Client: My target is a bacterial HEPN domain-containing protein: MDIQKVKNYWLEEAEDDLRVMYHLFESRDYSYALFFGHLTAEKILKALYVVRNKEHAPYSHNLERVAVLSGIELTDDMSSQLEKISRYNIESRYPDDMREFRKLCTEEFTQNEISQIEEIFKWVRSMLI

My starting design is a 78-residue minibinder: MKYTQEEKDEIFELLRELAEKLKENHPEIYTHSTVSSIIAESYRAFIAAGGPHDRAIKYLGAMIEAADELAEIFNELN

Predicted complex (target, then binder):
């Protein structure tokens, strides 16, 4: 396995999803922006996993688990943030849950979540050196 | 947004083709990708090709609604 190639795949994917998150926020597609935001966090954590463990990232969308397996020491606040962001995945698959999620995604709520995702992205990226 | 069965079938076929290309071109990464990642990659490819926003959002919504069906295709290709 080429560690650098696999790490770069996840990192570039995370960067691309981050850009899409911003564009969807600007177009007022708030729930979709957060769908891409959670993927940003997932993929940057998988990039770190690959570098730290020298193996393919696990098939998981549990951000806390991937962070812990990557050697990150989570505070209670960071753990709560990752758990929340993990729920923005399409696993909210029932129509009623999706409708309720869209109602939750006001501009202000979404901007706050994006700011948290940006902080997580920058923090994990700094660990990739 | 509501989609006809014909619209879902078209999107399903496009996503199947993209998943097959990912498996062919990046087999070592494909087995570790999620359905959400395939959806995101498909959306980004559509936007990169100059797809208009309204149609891109329709595709994204349809792919998300079809996620369980996409997971079945993804498992069949693995």
């Amino acid at each position: 396995m080429d560690i650098q190639k696999v790490k770069n795949y996840w990192l570039e994917e995370a960067e691309d999803d981050l850009r899409v998150m911003y564009h969807l926020f600007e177009s007022r597609d708030y729930s979709y922006a957060l769908f891409f935001g959670h993927l940003t966090a997932e993929k940057i954590l998988k990039a770190l996993y690959v570098v730290r463990n020298k193996e393919h990232a696990p098939y998981s969308h549990n951000l806390e688990r991937v962070a812990v397996l990557s050697g990150i020491e989570l505070t209670d606040d960071m753990s709560s943030q990752l758990e929340k962001i993990s729920r923005y995945n399409i696993e909210s698959r029932y129509p009623d849950d999706m409708r309720e999620f869209r109602k939750l995604c006001t501009e202000e709520f979404t901007q706050n979540e994006i700011s948290q995702i940006e902080e997580i992205f920058k923090w994990v990226r700094s660990m990739l050196i | 947004m509501k989609y006809t069965q014909e619209e879902k079938d078209e999107i399903f076929e496009l996503l199947r083709e993209l998943a097959e290309k990912l498996k062919e071109n990046h087999p070592e990464i494909y087995t570790h990708s999620t359905v959400s990642s395939i959806i995101a990659e498909s959306y980004r490819a559509f936007i990169a090709a100059g797809g208009p926003h309204d149609r891109a959002i329709k595709y994204l919504g349809a792919m998300i609604e079809a996620a369980d069906e996409l997971a079945e295709i993804f498992n069949e290709l693995n």

What does the site look like?

Consultant: Every structure and outcome here is computed, not measured. The binder's second and third helices cover a hydrophobic patch formed by target Tyr32, Phe35, Phe36 and Ile90. Beside it, binder Arg44 pairs with target Glu13 and Asp17, while the loop before helix 2 meets target His56 and Tyr59. Residues belong to the binder unless we call them the target's.

Client: What happens with P31 and I35 in place, through the replacements T31P and V35I?

Consultant: Neither Thr31 in the loop nor Val35 in helix 2 has a steady target contact. Predicted binding is improved, so this mutant becomes the incumbent, the design on which further replacements are made. Ile35 rests against target Glu91 and forms a backbone hydrogen bond to it, while Pro31 grazes target Tyr59. The larger side chain may fill space and proline may stiffen the loop, but their effects cannot be separated.

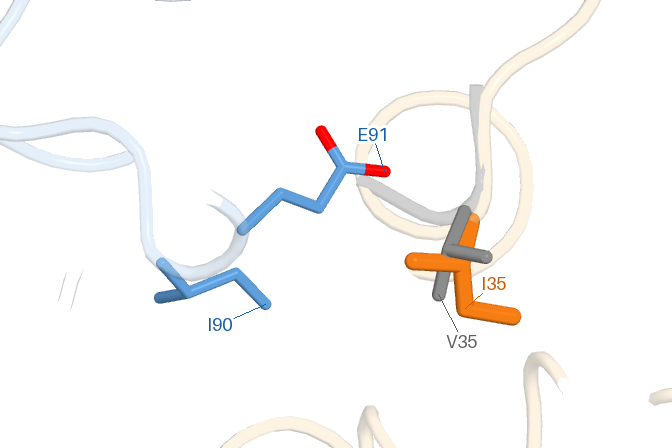
V35I beside target Ile90 and Glu91, with the old side chain gray, the new one orange and target residues blue. Dashes in these pictures mark polar contacts in a single prediction; a bond that most other predictions lack is treated as absent in the text.

Client: What about I29L, I35V, H53F and L60I?

Consultant: Loop residue Ile29 touches target Val6 and Tyr9, and Ile35 meets target Glu91. In helix 3, His53 hydrogen-bonds to target Asp29, and Leu60 lies against target Tyr32 and Phe36. Predicted affinity decreases sharply. Leu29 and Ile60 keep those partners and Phe53 finds target Leu24 and Ser27, but the hydrogen bonds from positions 35 and 53 disappear. Extra hydrophobic contact probably fails to replace them.

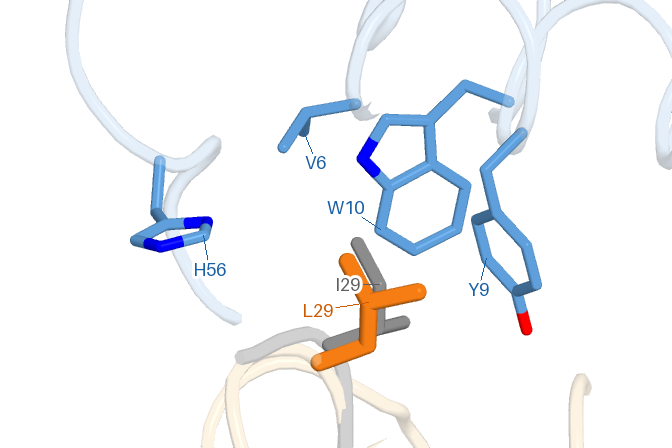
I29L with target Val6, Tyr9, Trp10 and His56.

Client: And R44N with G61I?

Consultant: Arg44, in helix 2, forms its salt bridges while lying along target Asp16 and Val20. Gly61, in helix 3, just brushes target Tyr32. The result is a large predicted loss. Ile61 contacts that tyrosine, but Asn44 scarcely reaches target Asp17 and Val20. A short, neutral amide likely suits this acidic patch poorly.

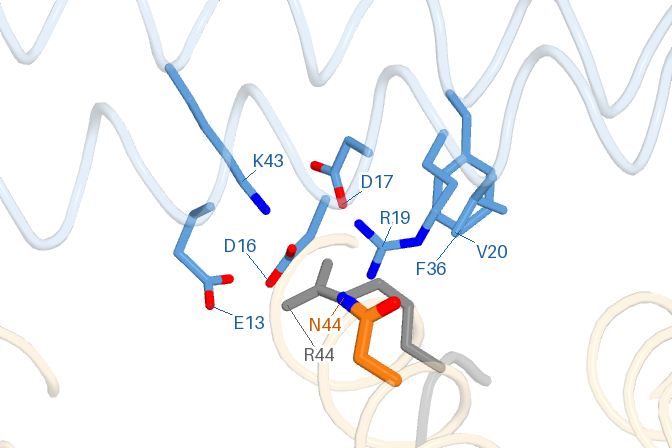
R44N with target residues including Glu13, Asp16, Asp17 and Val20.

Client: How do I29L and A40E fare?

Consultant: Ile29 sits against target Val6 and Tyr9, and Ala40, in helix 2, against target Phe36. This mutant is expected to be a far weaker binder. It has no reliable placement, so its contacts are unknown. Plausibly, glutamate is too large and too charged for a spot against an aromatic ring.

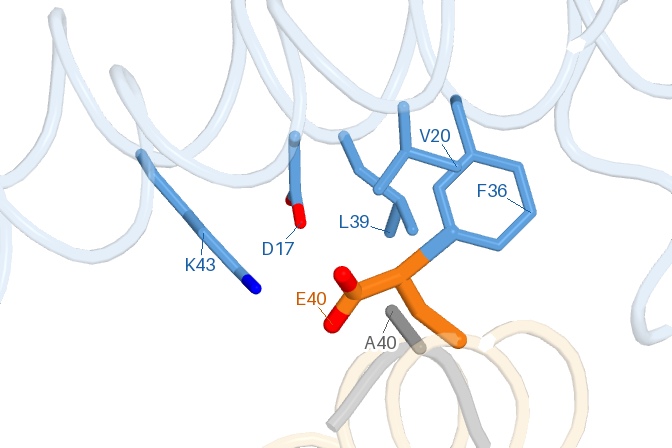
A40E with target Asp17, Val20, Phe36, Leu39 and Lys43.

Client: What of S33G, E41D, I64M and D68E?

Consultant: Loop residue Ser33 skims target Tyr59, and Glu41 in helix 2 sits near the like-charged target Glu13. In helix 3, Ile64 contacts target Tyr32, Phe35, Ile90 and Met98, while Asp68 grazes target Pro95. Predicted binding is greatly reduced. The contacts hardly explain it: Met64 keeps the same partners, Asp41 faces the same repulsion, and Glu68 loses only a faint touch. Added flexibility from glycine and methionine might contribute.

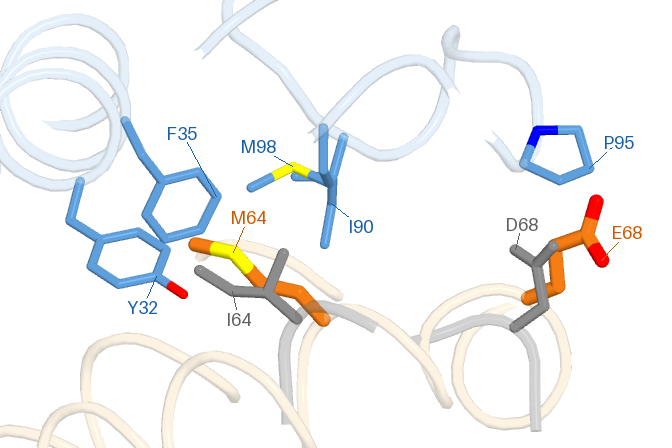
I64M and D68E with target Tyr32, Phe35, Ile90, Pro95 and Met98.

Client: Suppose the replacements are E28Q, R44L, I57Q and L60M?

Consultant: Loop residue Glu28 pairs with target Lys5, and Arg44 with the acidic patch. Ile57, in helix 3, touches target Asp29 and Tyr32, while Leu60 covers target Tyr32 and Phe36. The mutant is predicted to bind far more weakly. No dependable binding arrangement emerges, though removing the charges behind those salt bridges is a likely cause.

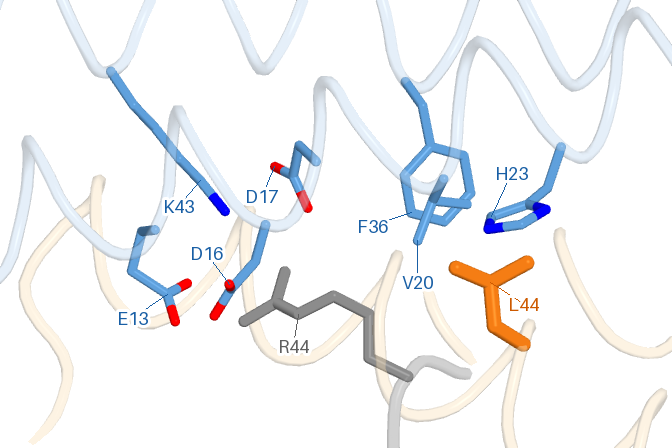
R44L laid onto the incumbent's pose, near target Glu13, Asp16, Asp17 and Val20.

Client: And E28P, S36D, A40L and I47V?

Consultant: Glu28 engages target Lys5 and His56. In helix 2, Ser36 touches target Phe35 and hydrogen-bonds to target Asn89 and Glu91, Ala40 meets target Phe36, and Ile47 skims target Val20. Predicted affinity decreases steeply. The binder's position is uncertain, but a charge at 36 and bulk at 40 may disrupt a close fit against the aromatic patch.

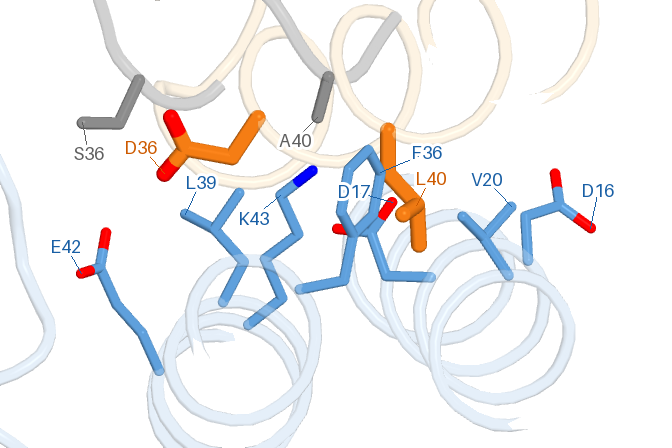
S36D and A40L overlaid on the incumbent's pose, near target Phe36, Leu39, Glu42 and Lys43.

Client: What do H32Q and G61K do?

Consultant: His32, in the loop, leans on target His56, and Gly61 lightly touches target Tyr32. Together the replacements bring a large predicted loss. Gln32 keeps its partner and Lys61 lies against the tyrosine, so the contacts give no clear reason. A positive charge beside the hydrophobic patch could be costly.

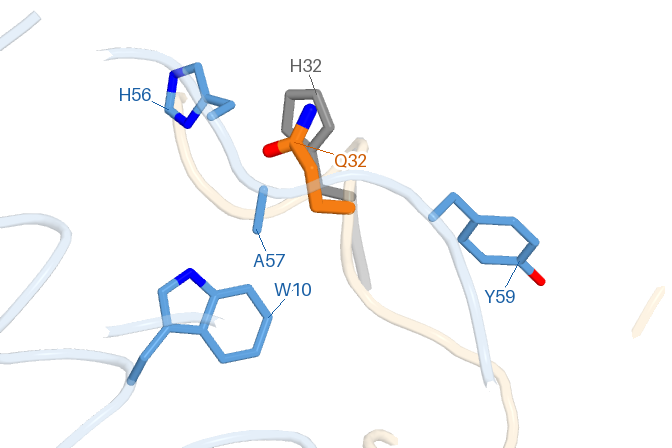
H32Q with target Trp10, His56, Ala57 and Tyr59.

Client: How about Y30P, P31T, S33E and A56E?

Consultant: Pro31 and Ser33 graze target Tyr59, while Tyr30 in the loop and Ala56 in helix 3 have no lasting target contact. A much weaker binder is expected. Glu33 gains a salt bridge to target Lys46 and contacts target Trp10 and Tyr59, and Pro30 meets target His56. However, the binder shifts, separating His32, Ser36 and Ile64 from target His56, Phe35 and Ile90, respectively. The reshaped loop may win its contacts at the expense of the central fit.

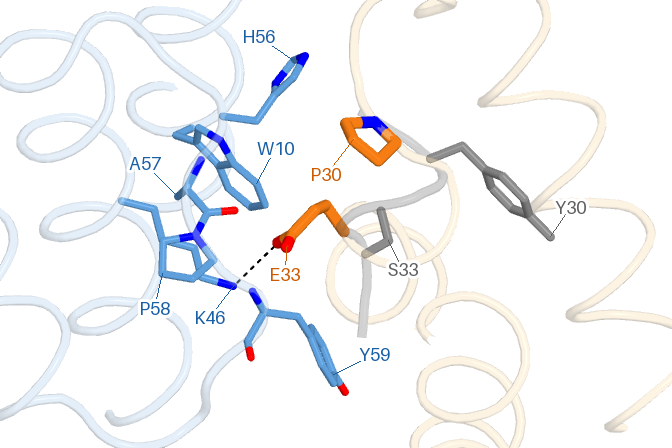
S33E and Y30P with target residues including Trp10, Lys46, His56 and Tyr59.

Client: And I57D with L60K?

Consultant: Both old side chains rest on target Tyr32, with Ile57 also touching target Asp29 and Leu60 target Phe36. Predicted binding is severely reduced. Neither new residue holds a target contact, the binder moves, and Ile29 leaves target Val6 and Tyr9. Charged groups probably resist burial against these rings, and Asp57 may also repel target Asp29.

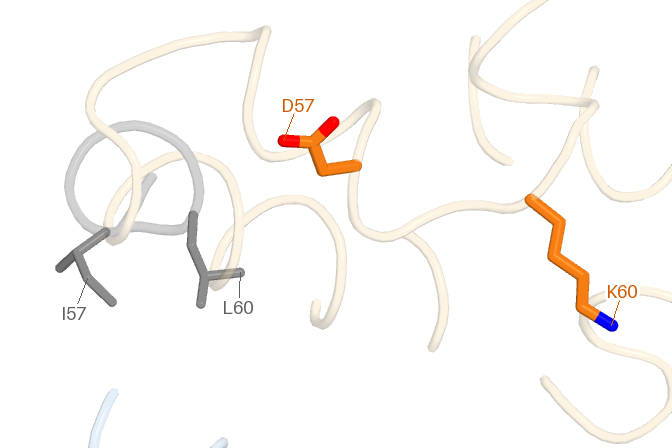
I57D and L60K with the old binder laid onto the new pose, where no target residue is close enough to draw.

Client: What comes of E7D, Y43H and I64L?

Consultant: Glu7, in helix 1, has no steady target partner. Tyr43, in helix 2, touches target Val20 and Phe36, and Ile64 touches target Tyr32, Phe35, Ile90 and Met98. Predicted affinity increases, and this mutant becomes the incumbent. His43 and Leu64 keep only the aromatic partners, while Glu65 now meets target Met98 and Ala67 target Arg93. Helix 3 may settle more comfortably, though no single replacement can take the credit.

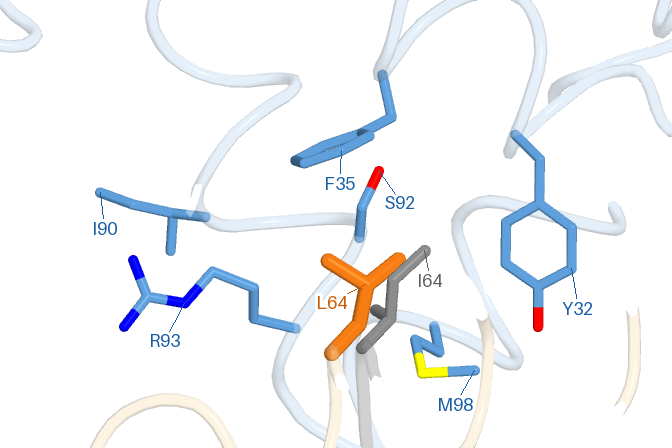
I64L with target residues including Tyr32, Phe35, Ile90 and Met98.

Client: What about P31I and R44Y?

Consultant: Pro31 now makes no steady target contact, while Arg44 still bridges target Glu13 and Asp17. The predicted loss is large. The mutant cannot be placed reliably, but tyrosine's inability to form those salt bridges is a reasonable explanation.

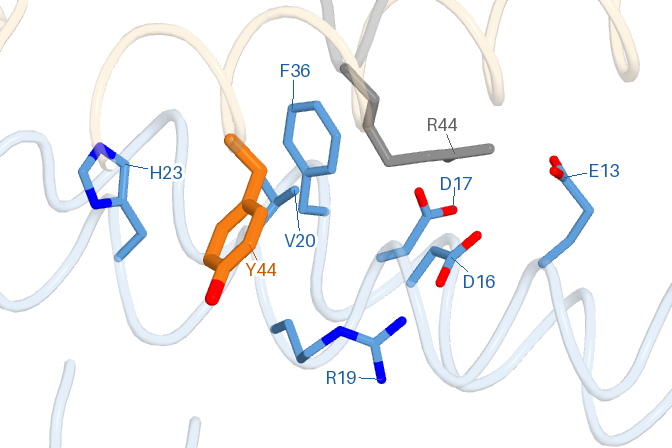
R44Y superimposed on the incumbent's pose, near target Glu13, Asp16, Asp17 and Val20.

Client: And E13A, L15A, S37D and A49S?

Consultant: Ser37, in helix 2, hydrogen-bonds to target Lys43. The binder's own Glu13 and Leu15 in helix 1, and Ala49 in helix 2, lack steady target contacts. This mutant is predicted to bind more tightly and takes over as incumbent. Asp37 forms a salt bridge with target Lys43, which may outweigh repulsion from nearby target Glu42. The other replacements could contribute indirectly.

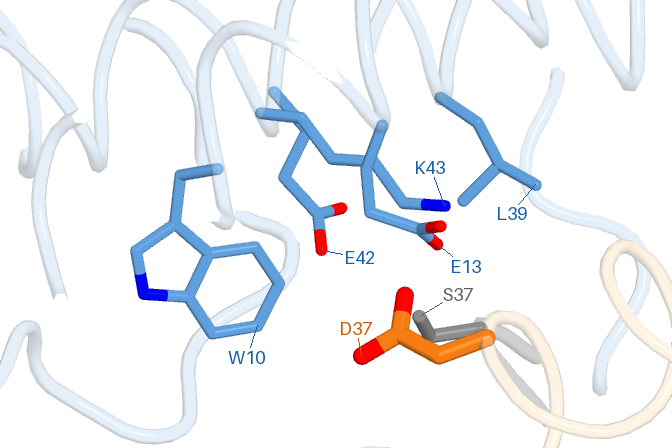
S37D with target Trp10, Glu13, Leu39, Glu42 and Lys43.

Client: How do H32Q, H43F, R44K and L64Y compare?

Consultant: His32 touches target His56, His43 target Phe36, Arg44 the acidic patch, and Leu64 target Tyr32 and Phe35. Predicted affinity decreases greatly. The contacts do not readily explain this, since Gln32 adds hydrogen bonds, both new rings add packing, and Lys44 keeps the salt bridges. Lys44 does miss target Asp16, and Glu65 leaves target Met98. Arginine's broad, flat charged group may matter, or the larger rings may crowd the interface.

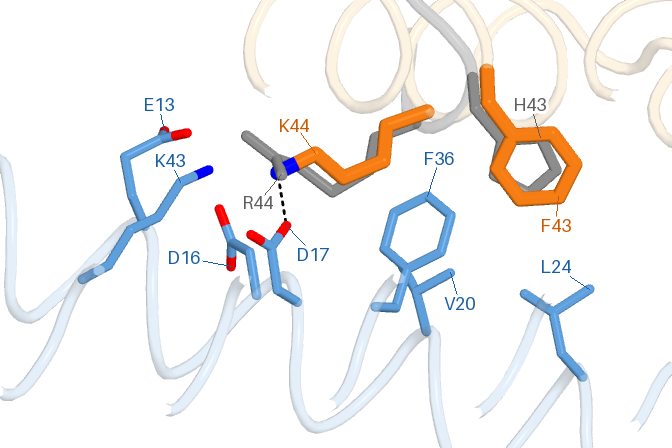
R44K and H43F with target residues including Glu13, Asp17, Val20, Leu24 and Phe36.

Client: What happens with E28F and D37Q?

Consultant: In the incumbent, Glu28 lies against target His56 and Asp37 pairs with target Lys43. Predicted binding is much reduced. Phe28 keeps the histidine contact, and Gln37 touches target Trp10 and Lys43 without a salt bridge. Losing that charge pair is a likely contributor.

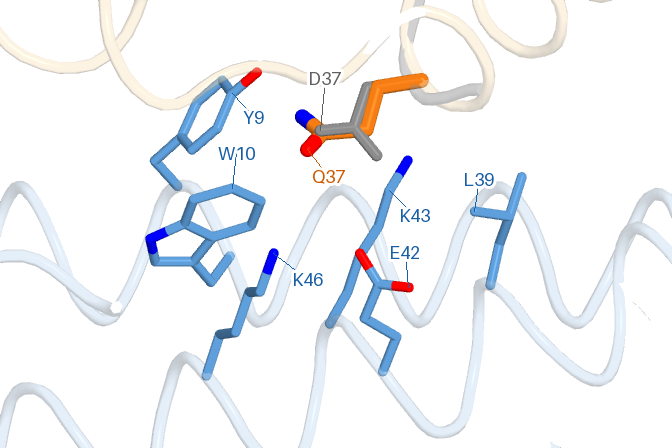
D37Q with target residues including Trp10, Glu42, Lys43 and Lys46.

Client: And E41I with G61H?

Consultant: Glu41 sits close to the like-charged target Glu13, and Gly61 hardly reaches target Tyr32. This is a predicted gain, making the mutant the incumbent. Ile41 only brushes target Tyr9 and Glu13, but removes the repulsion. His61 hydrogen-bonds to target Tyr32 and rests on target Met98, which neither isoleucine nor lysine does there. Leu64 also gains a backbone-to-backbone hydrogen bond with target Ser92. Either replacement, or both, could be responsible.

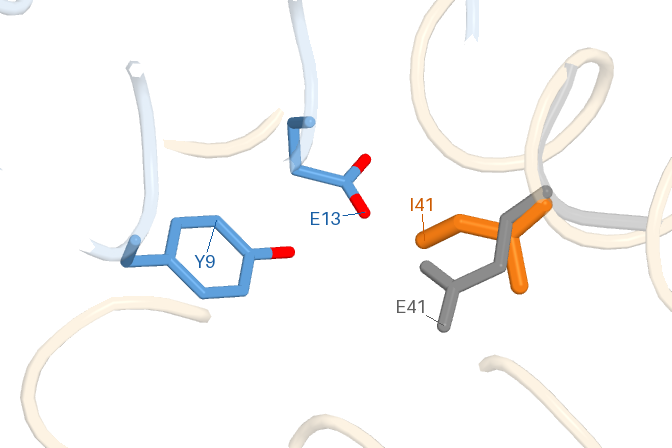
E41I with target Tyr9 and Glu13.

Client: Which design is best overall?

Consultant: This incumbent, which is expected to be a far stronger binder than the start. It carries E7D, E13A, L15A, T31P, V35I, S37D, E41I, Y43H, A49S, G61H and I64L.

Its sequence is: MKYTQEDKDEIFALARELAEKLKENHPEIYPHSTISDIIAISHRAFIASGGPHDRAIKYLHAMLEAADELAEIFNELN

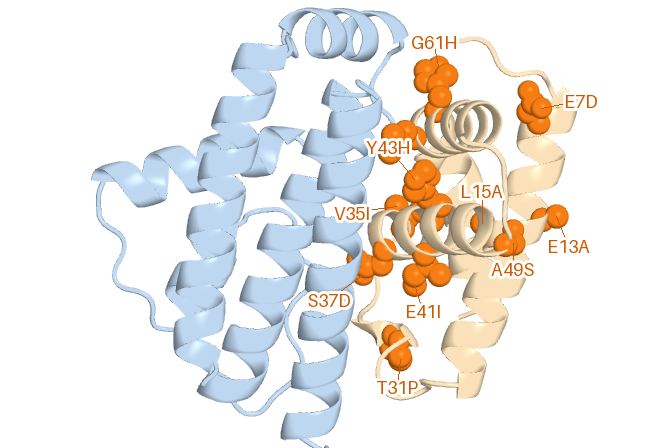
The final complex, with the target pale blue, the binder pale orange and side chains that differ from the start as orange spheres.

Client: So what does this target want from a binder?

Consultant: Every mutant combines replacements, so preferences at single positions are inferences. The predictions favor aliphatic side chains, Ile57, Leu60 and Leu64, over target Tyr32, Phe35 and Phe36, with small Ser36 and Ala40 fitting closely and His43 alongside. Around that patch, they favor hydrogen bonds from His53 to target Asp29 and from His61 to target Tyr32.

They also favor matched charges: Arg44 facing target Glu13 and Asp17, Asp37 facing target Lys43, Glu28 near target Lys5, and a neutral residue at 41. In the loop, Ile29 covers target Val6 and Tyr9, and His32 meets target His56.

The predictions argue against replacing Arg44, even with lysine, putting charges at 36, 40, 57, 60 or 61, or remodelling the loop in ways that shift the binder. Extra contacts alone do not ensure a predicted gain.